Biochemist: An arginine stands out on the helical surface of our target, a rubrerythrin diiron-binding domain-containing protein from Chloroflexota, where it meets tyrosines of a 69-residue minibinder.

The target sequence is: MEQKEAKKMVDILQTAIQMEVEGKEFYQQASRKSSNKLAKELFQRLANEEAEHQKKFEEIYEALKRGQDWPDVELPSEKAKKLKSIFAQATKELGNRFKVAESELEAIKTAMDMEIKTYDLYRSRSEQSTLPREKRFYEALAAEERGHHLALLDSYDYLTDPAGWFIMKEHRLDGV

The starting binder is: MISVFRTLYEALPDAPPADYYKFMEWLKENNPEFLEKLKKLDEDSPNKEEVFEEVKKVYEEFKKDQAAQ

Predicted starting complex, target first:
Amino acid sequence: MEQKEAKKMVDILQTAIQMEVEGKEFYQQASRKSSNKLAKELFQRLANEEAEHQKKFEEIYEALKRGQDWPDVELPSEKAKKLKSIFAQATKELGNRFKVAESELEAIKTAMDMEIKTYDLYRSRSEQSTLPREKRFYEALAAEERGHHLALLDSYDYLTDPAGWFIMKEHRLDGV
Amino acid sequence: MISVFRTLYEALPDAPPADYYKFMEWLKENNPEFLEKLKKLDEDSPNKEEVFEEVKKVYEEFKKDQAAQ
Repeated sequence: MEQKEAKKMVDILQTAIQMEVEGKEFYQQASRKSSNKLAKELFQRLANEEAEHQKKFEEIYEALKRGQDWPDVELPSEKAKKLKSIFAQATKELGNRFKVAESELEAIKTAMDMEIKTYDLYRSRSEQSTLPREKRFYEALAAEERGHHLALLDSYDYLTDPAGWFIMKEHRLDGV
Repeated sequence: MISVFRTLYEALPDAPPADYYKFMEWLKENNPEFLEKLKKLDEDSPNKEEVFEEVKKVYEEFKKDQAAQ
């Protein structure tokens, strides 16, 4: 591997690690500040996902510093299902009459922007990379960040219009 | 029943993530009847694939409107 390309890989890894750390800390703080049970649990789960991403990036960084090739790291795919299940269950339990703080809505909008920036970095690097393991890794992370963004979009839509969300989720009786 | 954002996500897999929220807001203002159609879609709807193609067409209108601004 050329020295210039190896430095670029490491520089992007350092940027990614910083973004994941900042995202994790943002979600942890947002969870602690939330009084809404759905938002609190969702933010905590997203914080845990960012922590797992941080760990994987650090593993790769350590391997490259030792002169090793990009390691074959595994990324679990079931996390998107867990986020969907938590959201669906909480909307069933909360119903359509609850209060949300303006600060909680602001946190969700900030999180959506964060997930977009992270997605853009990972998608861009996956397209530029000529190393198959690096490419696959960033493709997988970009897909997970899209899942995070979808969960945040659904949360925002629900919290700003729970009555509309209730109608949309409930199937009408046919023929009536 | 699936969420409108889930439908947009599946119908528009290559769209920039920032577009999903903007497109939803645009639908509320510019095509509320289509938005109501999307709200009623469920996983077993026999016309699901037709609705996905319609989403792609309406999304092109949104993109043209964004470019004109």

What kind of evidence do we have?

Structural biologist: Every structure and binding outcome here is computed, and none is measured. Each variant carries a mutation in the binder and is compared with the best design so far, which I call the template.

Biochemist: Is the Y20F variant predicted to bind more tightly than the starting template?

Structural biologist: Yes, its predicted binding is tighter, and it becomes the template. Tyr20, in the binder's second helix, hydrogen-bonds to target Arg146. Phenylalanine lacks the hydroxyl and rests against that arginine instead. The binder shifts, its backbone at Leu12 and Ala15 forms hydrogen bonds to Arg146, and its Ala18 meets target Ile116. These gains may outweigh the lost bond.

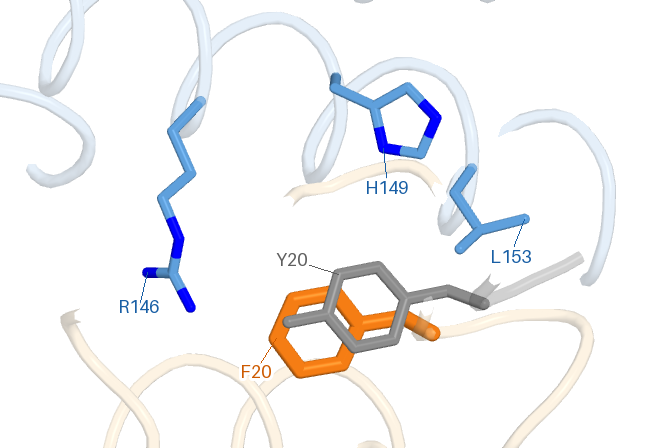
Y20F beside target Arg146, His149 and Leu153, with the old side chain gray, the new one orange and target residues blue. These views use one predicted model apiece and draw its polar contacts as dashes; the description keeps to bonds found in a majority of the models.

Biochemist: Can E36F be expected to out-bind the template?

Structural biologist: No, it ties in the prediction, so the template stays. At this position in the binder's third helix, neither glutamate nor phenylalanine makes lasting contact with the target. Binder Pro17 gains contact with target Arg146, without evident benefit.

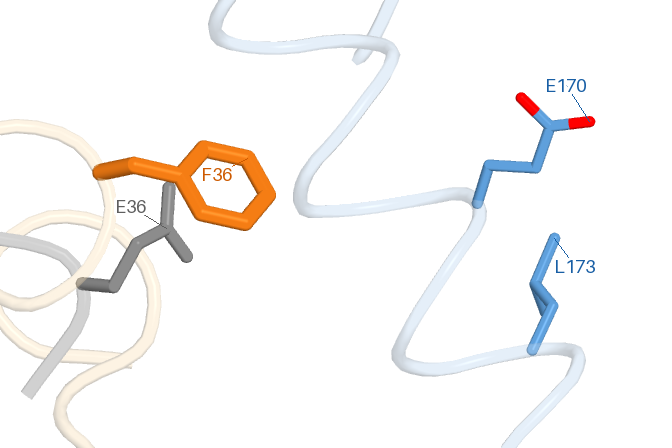
E36F, shown with target Glu170 and Leu173.

Biochemist: Is P17E predicted to be the better binder?

Structural biologist: No, it is predicted to be far worse. Pro17, in the binder's second helix, lies against target Tyr119 and His149. The variant has no reliable placement, so its contacts are unknown. A charge may be costly to bury beside those rings.

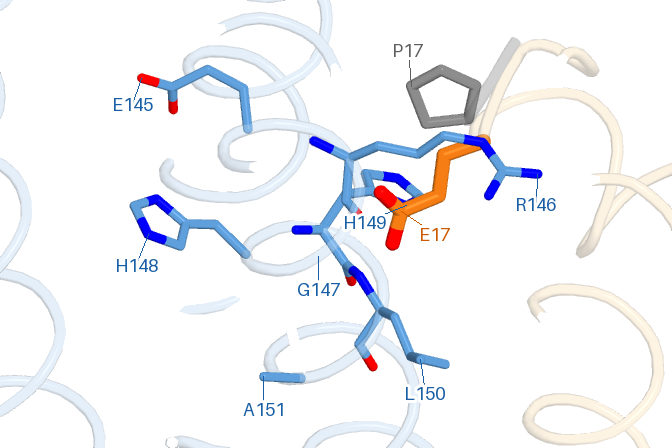
P17E laid onto the template's pose, near target Arg146, His149 and Leu150.

Biochemist: Does A18S tend to improve or spoil modelled binding?

Structural biologist: It tends to spoil it in the model. Ala18, in the binder's second helix, sits against target Ile116, which serine only grazes. The pose moves, and binder Phe20 loses its packing with target Arg146. A polar hydroxyl probably suits the isoleucine less well than a plain methyl group does.

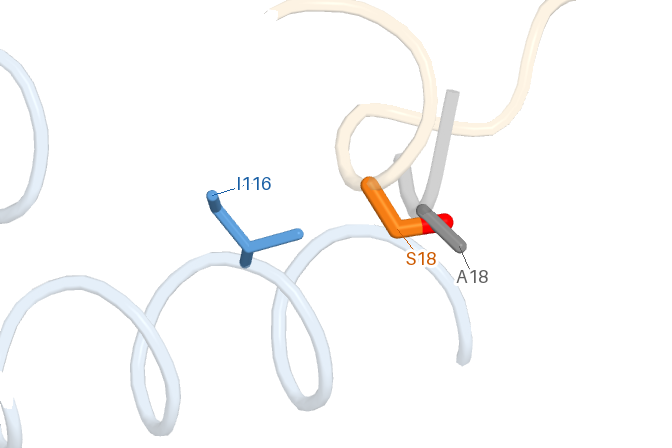
A18S beside target Ile116, with the old binder laid onto the new pose.

Biochemist: Does A15Y bind more tightly than the template in the prediction?

Structural biologist: No, predicted binding is much weaker. Ala15 lies in a binder loop and bonds to target Arg146 through its backbone. With tyrosine, the binder cannot be placed with confidence. The large ring may disturb the loop's fit, even though the original bond uses no side chain of the binder.

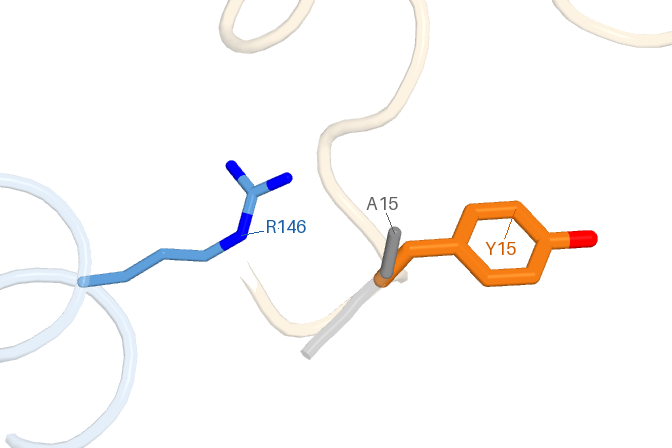
A15Y laid onto the template's pose, beside target Arg146.

Biochemist: Can P17T out-bind the template in the model?

Structural biologist: No, it is predicted to fall far short. Binder Pro17 nestles against target Tyr119 and His149, whereas the threonine variant finds no convincing pose. Threonine is uncharged, so charge alone cannot explain both this result and the glutamate one. Polarity may be their shared problem.

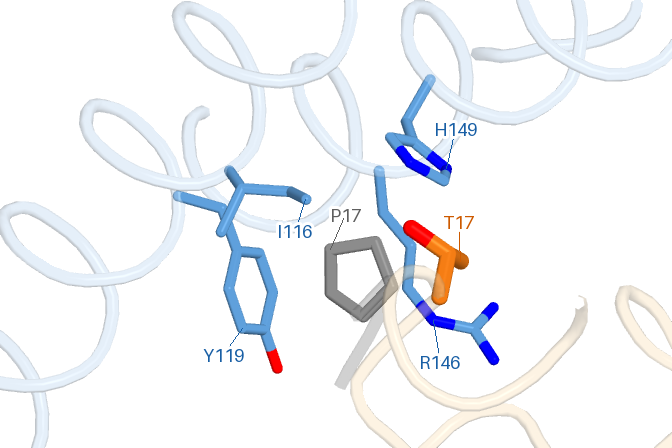
P17T laid onto the template's pose, among target Ile116, Tyr119, Arg146 and His149.

Biochemist: Is L12P predicted to be the better binder here?

Structural biologist: No, it is predicted to be much worse. The backbone of Leu12, in the binder's loop, hydrogen-bonds to target Arg146, and with proline the whole docking becomes uncertain. Proline restricts backbone angles and has no amide hydrogen, so it may distort the loop.

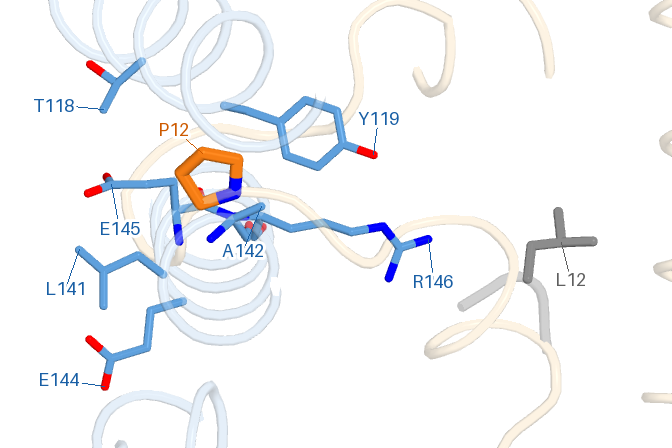
L12P laid onto the template's pose, with target Tyr119, Ala142, Glu145 and Arg146.

Biochemist: Should we expect R6K to improve or spoil binding?

Structural biologist: It seems to do neither in the prediction, and the template still carries only Y20F. Arg6, in the binder's first helix, just brushes target Lys84, Leu150 and Asp154. In a shifted pose, lysine lies against Lys84, bringing positive charges close together. The added packing and the repulsion may cancel.

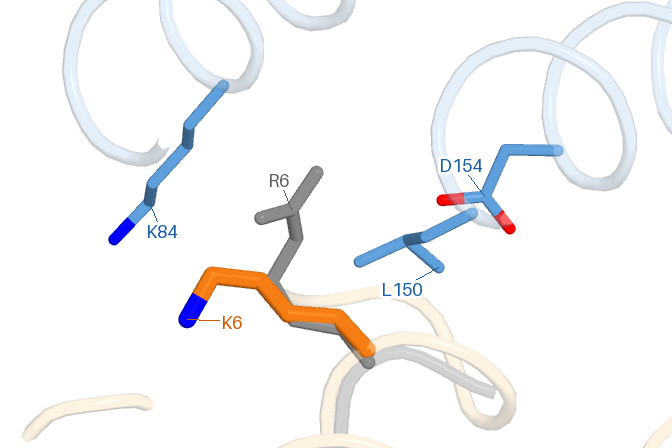
R6K near target Lys84, Leu150 and Asp154.

Biochemist: Is F5A modelled to bind more tightly than the template?

Structural biologist: Yes, modelled binding is tighter, and F5A is carried forward. Phe5, in the binder's first helix, touches target Leu153 and Asp157, while alanine touches Leu153 and Asp154. As the binder resettles, its Pro17, Tyr21 and Met24 gain contact with target Arg146, Tyr156 and Leu153 respectively, though its Tyr9 loses a backbone bond to Arg146. Removing the ring plausibly lets the second helix sit closer.

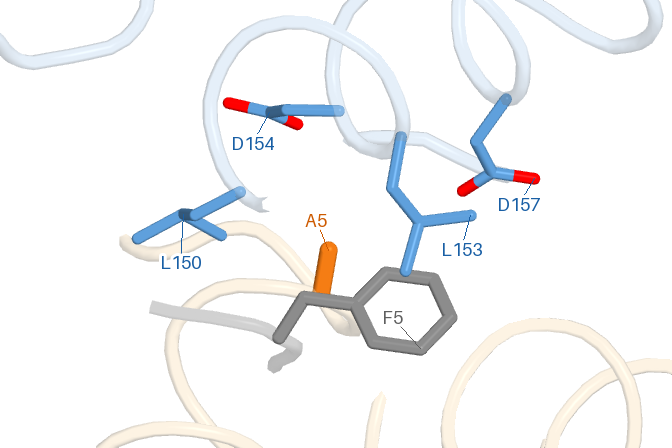
F5A facing target Leu150, Leu153, Asp154 and Asp157.

Biochemist: Can Y9F be expected to out-bind this template?

Structural biologist: No, its computed binding falls short. Tyr9, in the binder's first helix, lies against target Arg146 and Leu150 and hydrogen-bonds to His149. Phenylalanine keeps the packing but loses the bond, and binder Ser3 also loses contact with target Trp165. This suggests that the hydroxyl matters here.

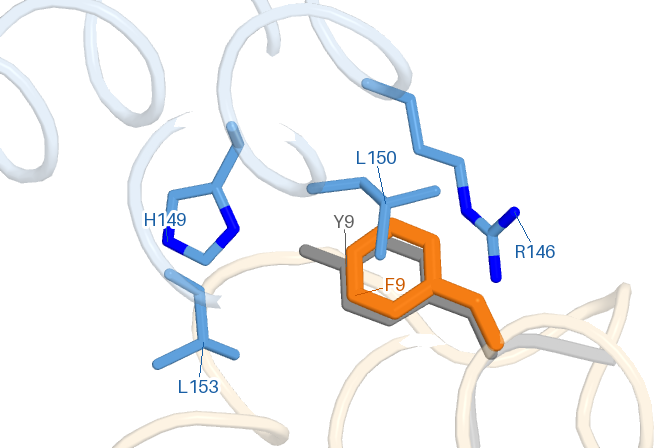
Y9F among target Arg146, His149, Leu150 and Leu153.

Biochemist: Is A5M predicted to be the better binder?

Structural biologist: No, it is predicted to be far worse. Binder Ala5 fits against target Leu153 and Asp154, but methionine leaves no dependable pose to inspect. Given that alanine also beats phenylalanine, I infer that there is little room here, even for a flexible hydrophobic chain.

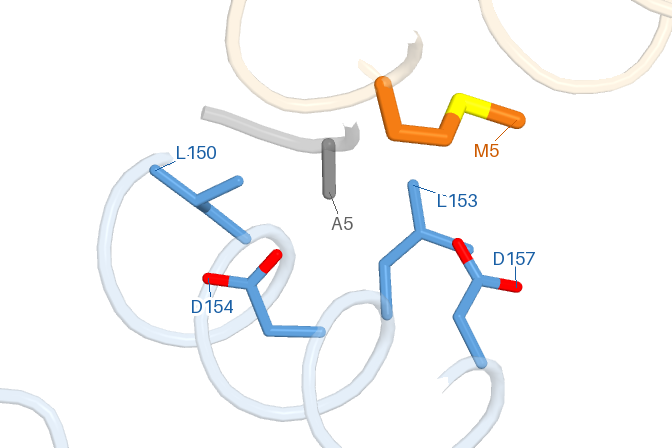
A5M with target Leu150, Leu153, Asp154 and Asp157.

Biochemist: Does P17L tend to improve or spoil predicted binding?

Structural biologist: It tends to improve predicted binding, so it joins the template. Leucine keeps proline's contacts with target Tyr119, Arg146 and His149 and also reaches Ile116. Binder Tyr9 regains its backbone bond to Arg146 and meets target Leu153, while binder Ala15 loses its bond to Arg146 and Phe20 its packing there. Unlike glutamate or threonine, leucine offers an entirely nonpolar side chain, and it probably fills this patch better than proline.

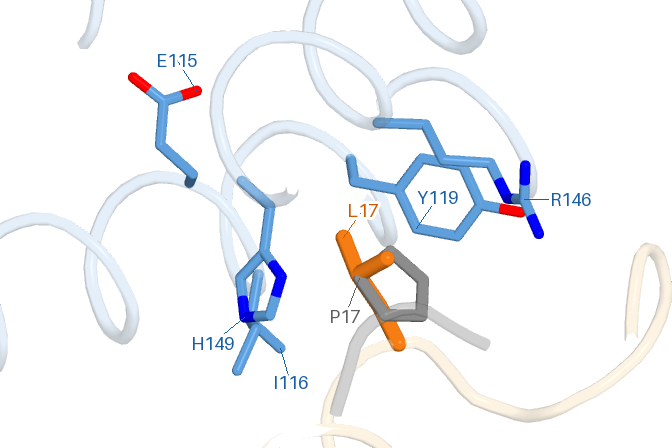
P17L among target Glu115, Ile116, Tyr119, Arg146 and His149.

Biochemist: Does A5R bind more tightly than the template in the model?

Structural biologist: No, modelled binding is far weaker. Arginine keeps alanine's contacts with target Leu153 and Asp154, reaches Asp157 and Trp165, and forms salt bridges with both aspartates. Binder Asp14 also pairs with target Arg123. But the pose changes, and binder Met24 comes away from target Leu153 and Asp157. Bulk at position 5 again seems to hinder the second helix, at a cost that the salt bridges do not repay.

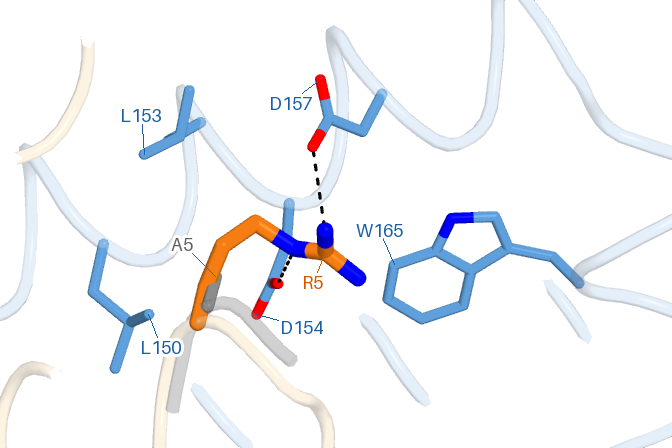
A5R beside target Leu153, Asp154, Asp157 and Trp165.

Biochemist: Can L12E out-bind the template in the prediction?

Structural biologist: No, it is a predicted tie, and leucine stays. Glutamate preserves the loop's backbone bond to target Arg146, although binder Ala5 loses contact with target Asp154. Set beside the proline result, this suggests that backbone shape matters more here than side-chain chemistry.

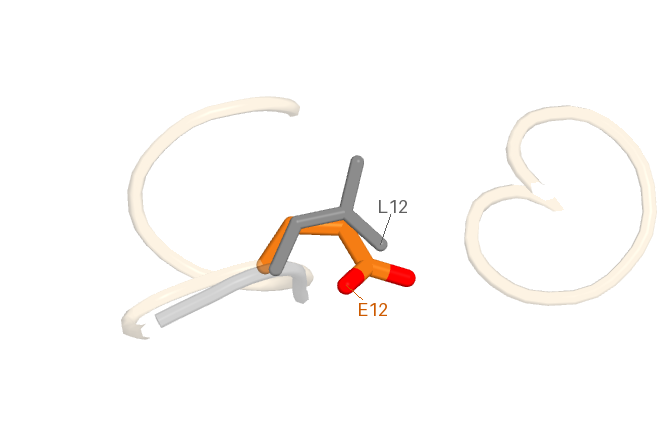
L12E, with no target residue close enough to be drawn.

Biochemist: Is F20Y predicted to be the better binder now?

Structural biologist: No, it is predicted to be comparable, so phenylalanine stays. Binder Phe20 now only skims target Arg146, His149 and Leu153. Tyrosine restores the hydrogen bond to Arg146, and binder Tyr9 bonds to the backbone of target Leu150. In exchange, binder Leu12 loses its bond to Arg146, and binder Ala5 its contact with target Asp154. Phenylalanine's earlier advantage apparently depends on the surrounding design.

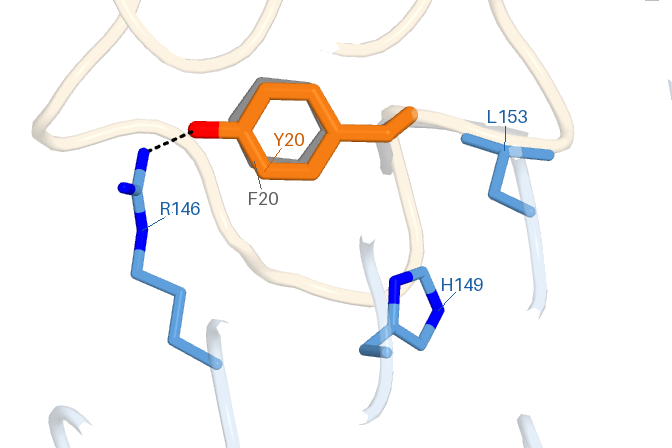
F20Y beside target Arg146, His149 and Leu153.

Biochemist: Is Y9W expected to improve or spoil binding?

Structural biologist: It is expected to spoil it severely. Tryptophan retains the backbone bond to target Arg146 and the packing against Arg146 and Leu150. It gives up tyrosine's hydrogen bond to target His149, along with close contact with His149 and Leu153. The larger ring probably matches neither the shape of this spot nor the position of its polar partner.

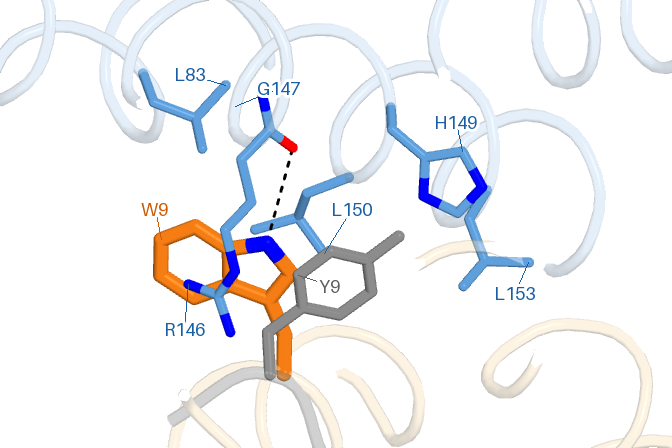
Y9W among target Leu83, Arg146, His149, Leu150 and Leu153.

Biochemist: Is Y21M computed to bind more tightly than the template?

Structural biologist: No, computed binding is essentially unchanged, and tyrosine stays. Tyr21, in the binder's second helix, covers target Met112, Leu153 and Tyr156. Methionine does the same and reaches target Lys109. Binder Asp14 gains a salt bridge to target Arg123, and binder Lys39 touches target Met168, without clear benefit. Either side chain seems to supply enough hydrophobic surface.

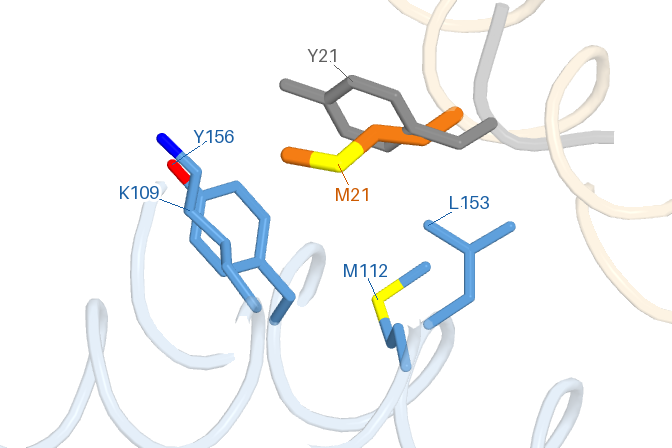
Y21M with target Lys109, Met112, Leu153 and Tyr156.

Biochemist: Which design ranks best overall?

Structural biologist: F5A+P17L+Y20F, which is predicted to bind far better than the start and has a confidently modelled interface.

Its sequence is: MISVARTLYEALPDAPLADFYKFMEWLKENNPEFLEKLKKLDEDSPNKEEVFEEVKKVYEEFKKDQAAQ

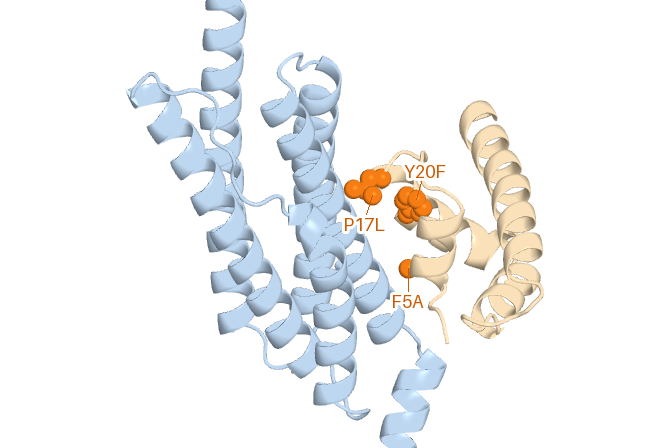
The whole final complex, with the target pale blue, the binder pale orange and the side chains that differ from the start as orange spheres.

Biochemist: So what does this target want from a binder?

Structural biologist: The predictions favor close packing around the target helix bearing Arg146, His149, Leu150 and Leu153. On the binder, that means a small alanine at position 5, a tyrosine at 9 whose hydroxyl can reach target His149, and a nonpolar residue at 17, with leucine the best of those tried. They also favor alanine at 18 against target Ile116, a sizeable hydrophobic surface at 21, and a loop that offers its backbone to Arg146. Once the rest is in place, position 20 accepts phenylalanine or tyrosine.

In the final model, binder Met24 rests against target Leu153 and Asp157, binder Ser3 hydrogen-bonds to target Asp154, and binder Lys28 forms a salt bridge with Asp157, though no variant tests those positions directly.

On the binder, the predictions argue against bulk at 5 even when it brings salt bridges, phenylalanine or tryptophan at 9, proline at 12, tyrosine at 15, and polar side chains at 17 or 18.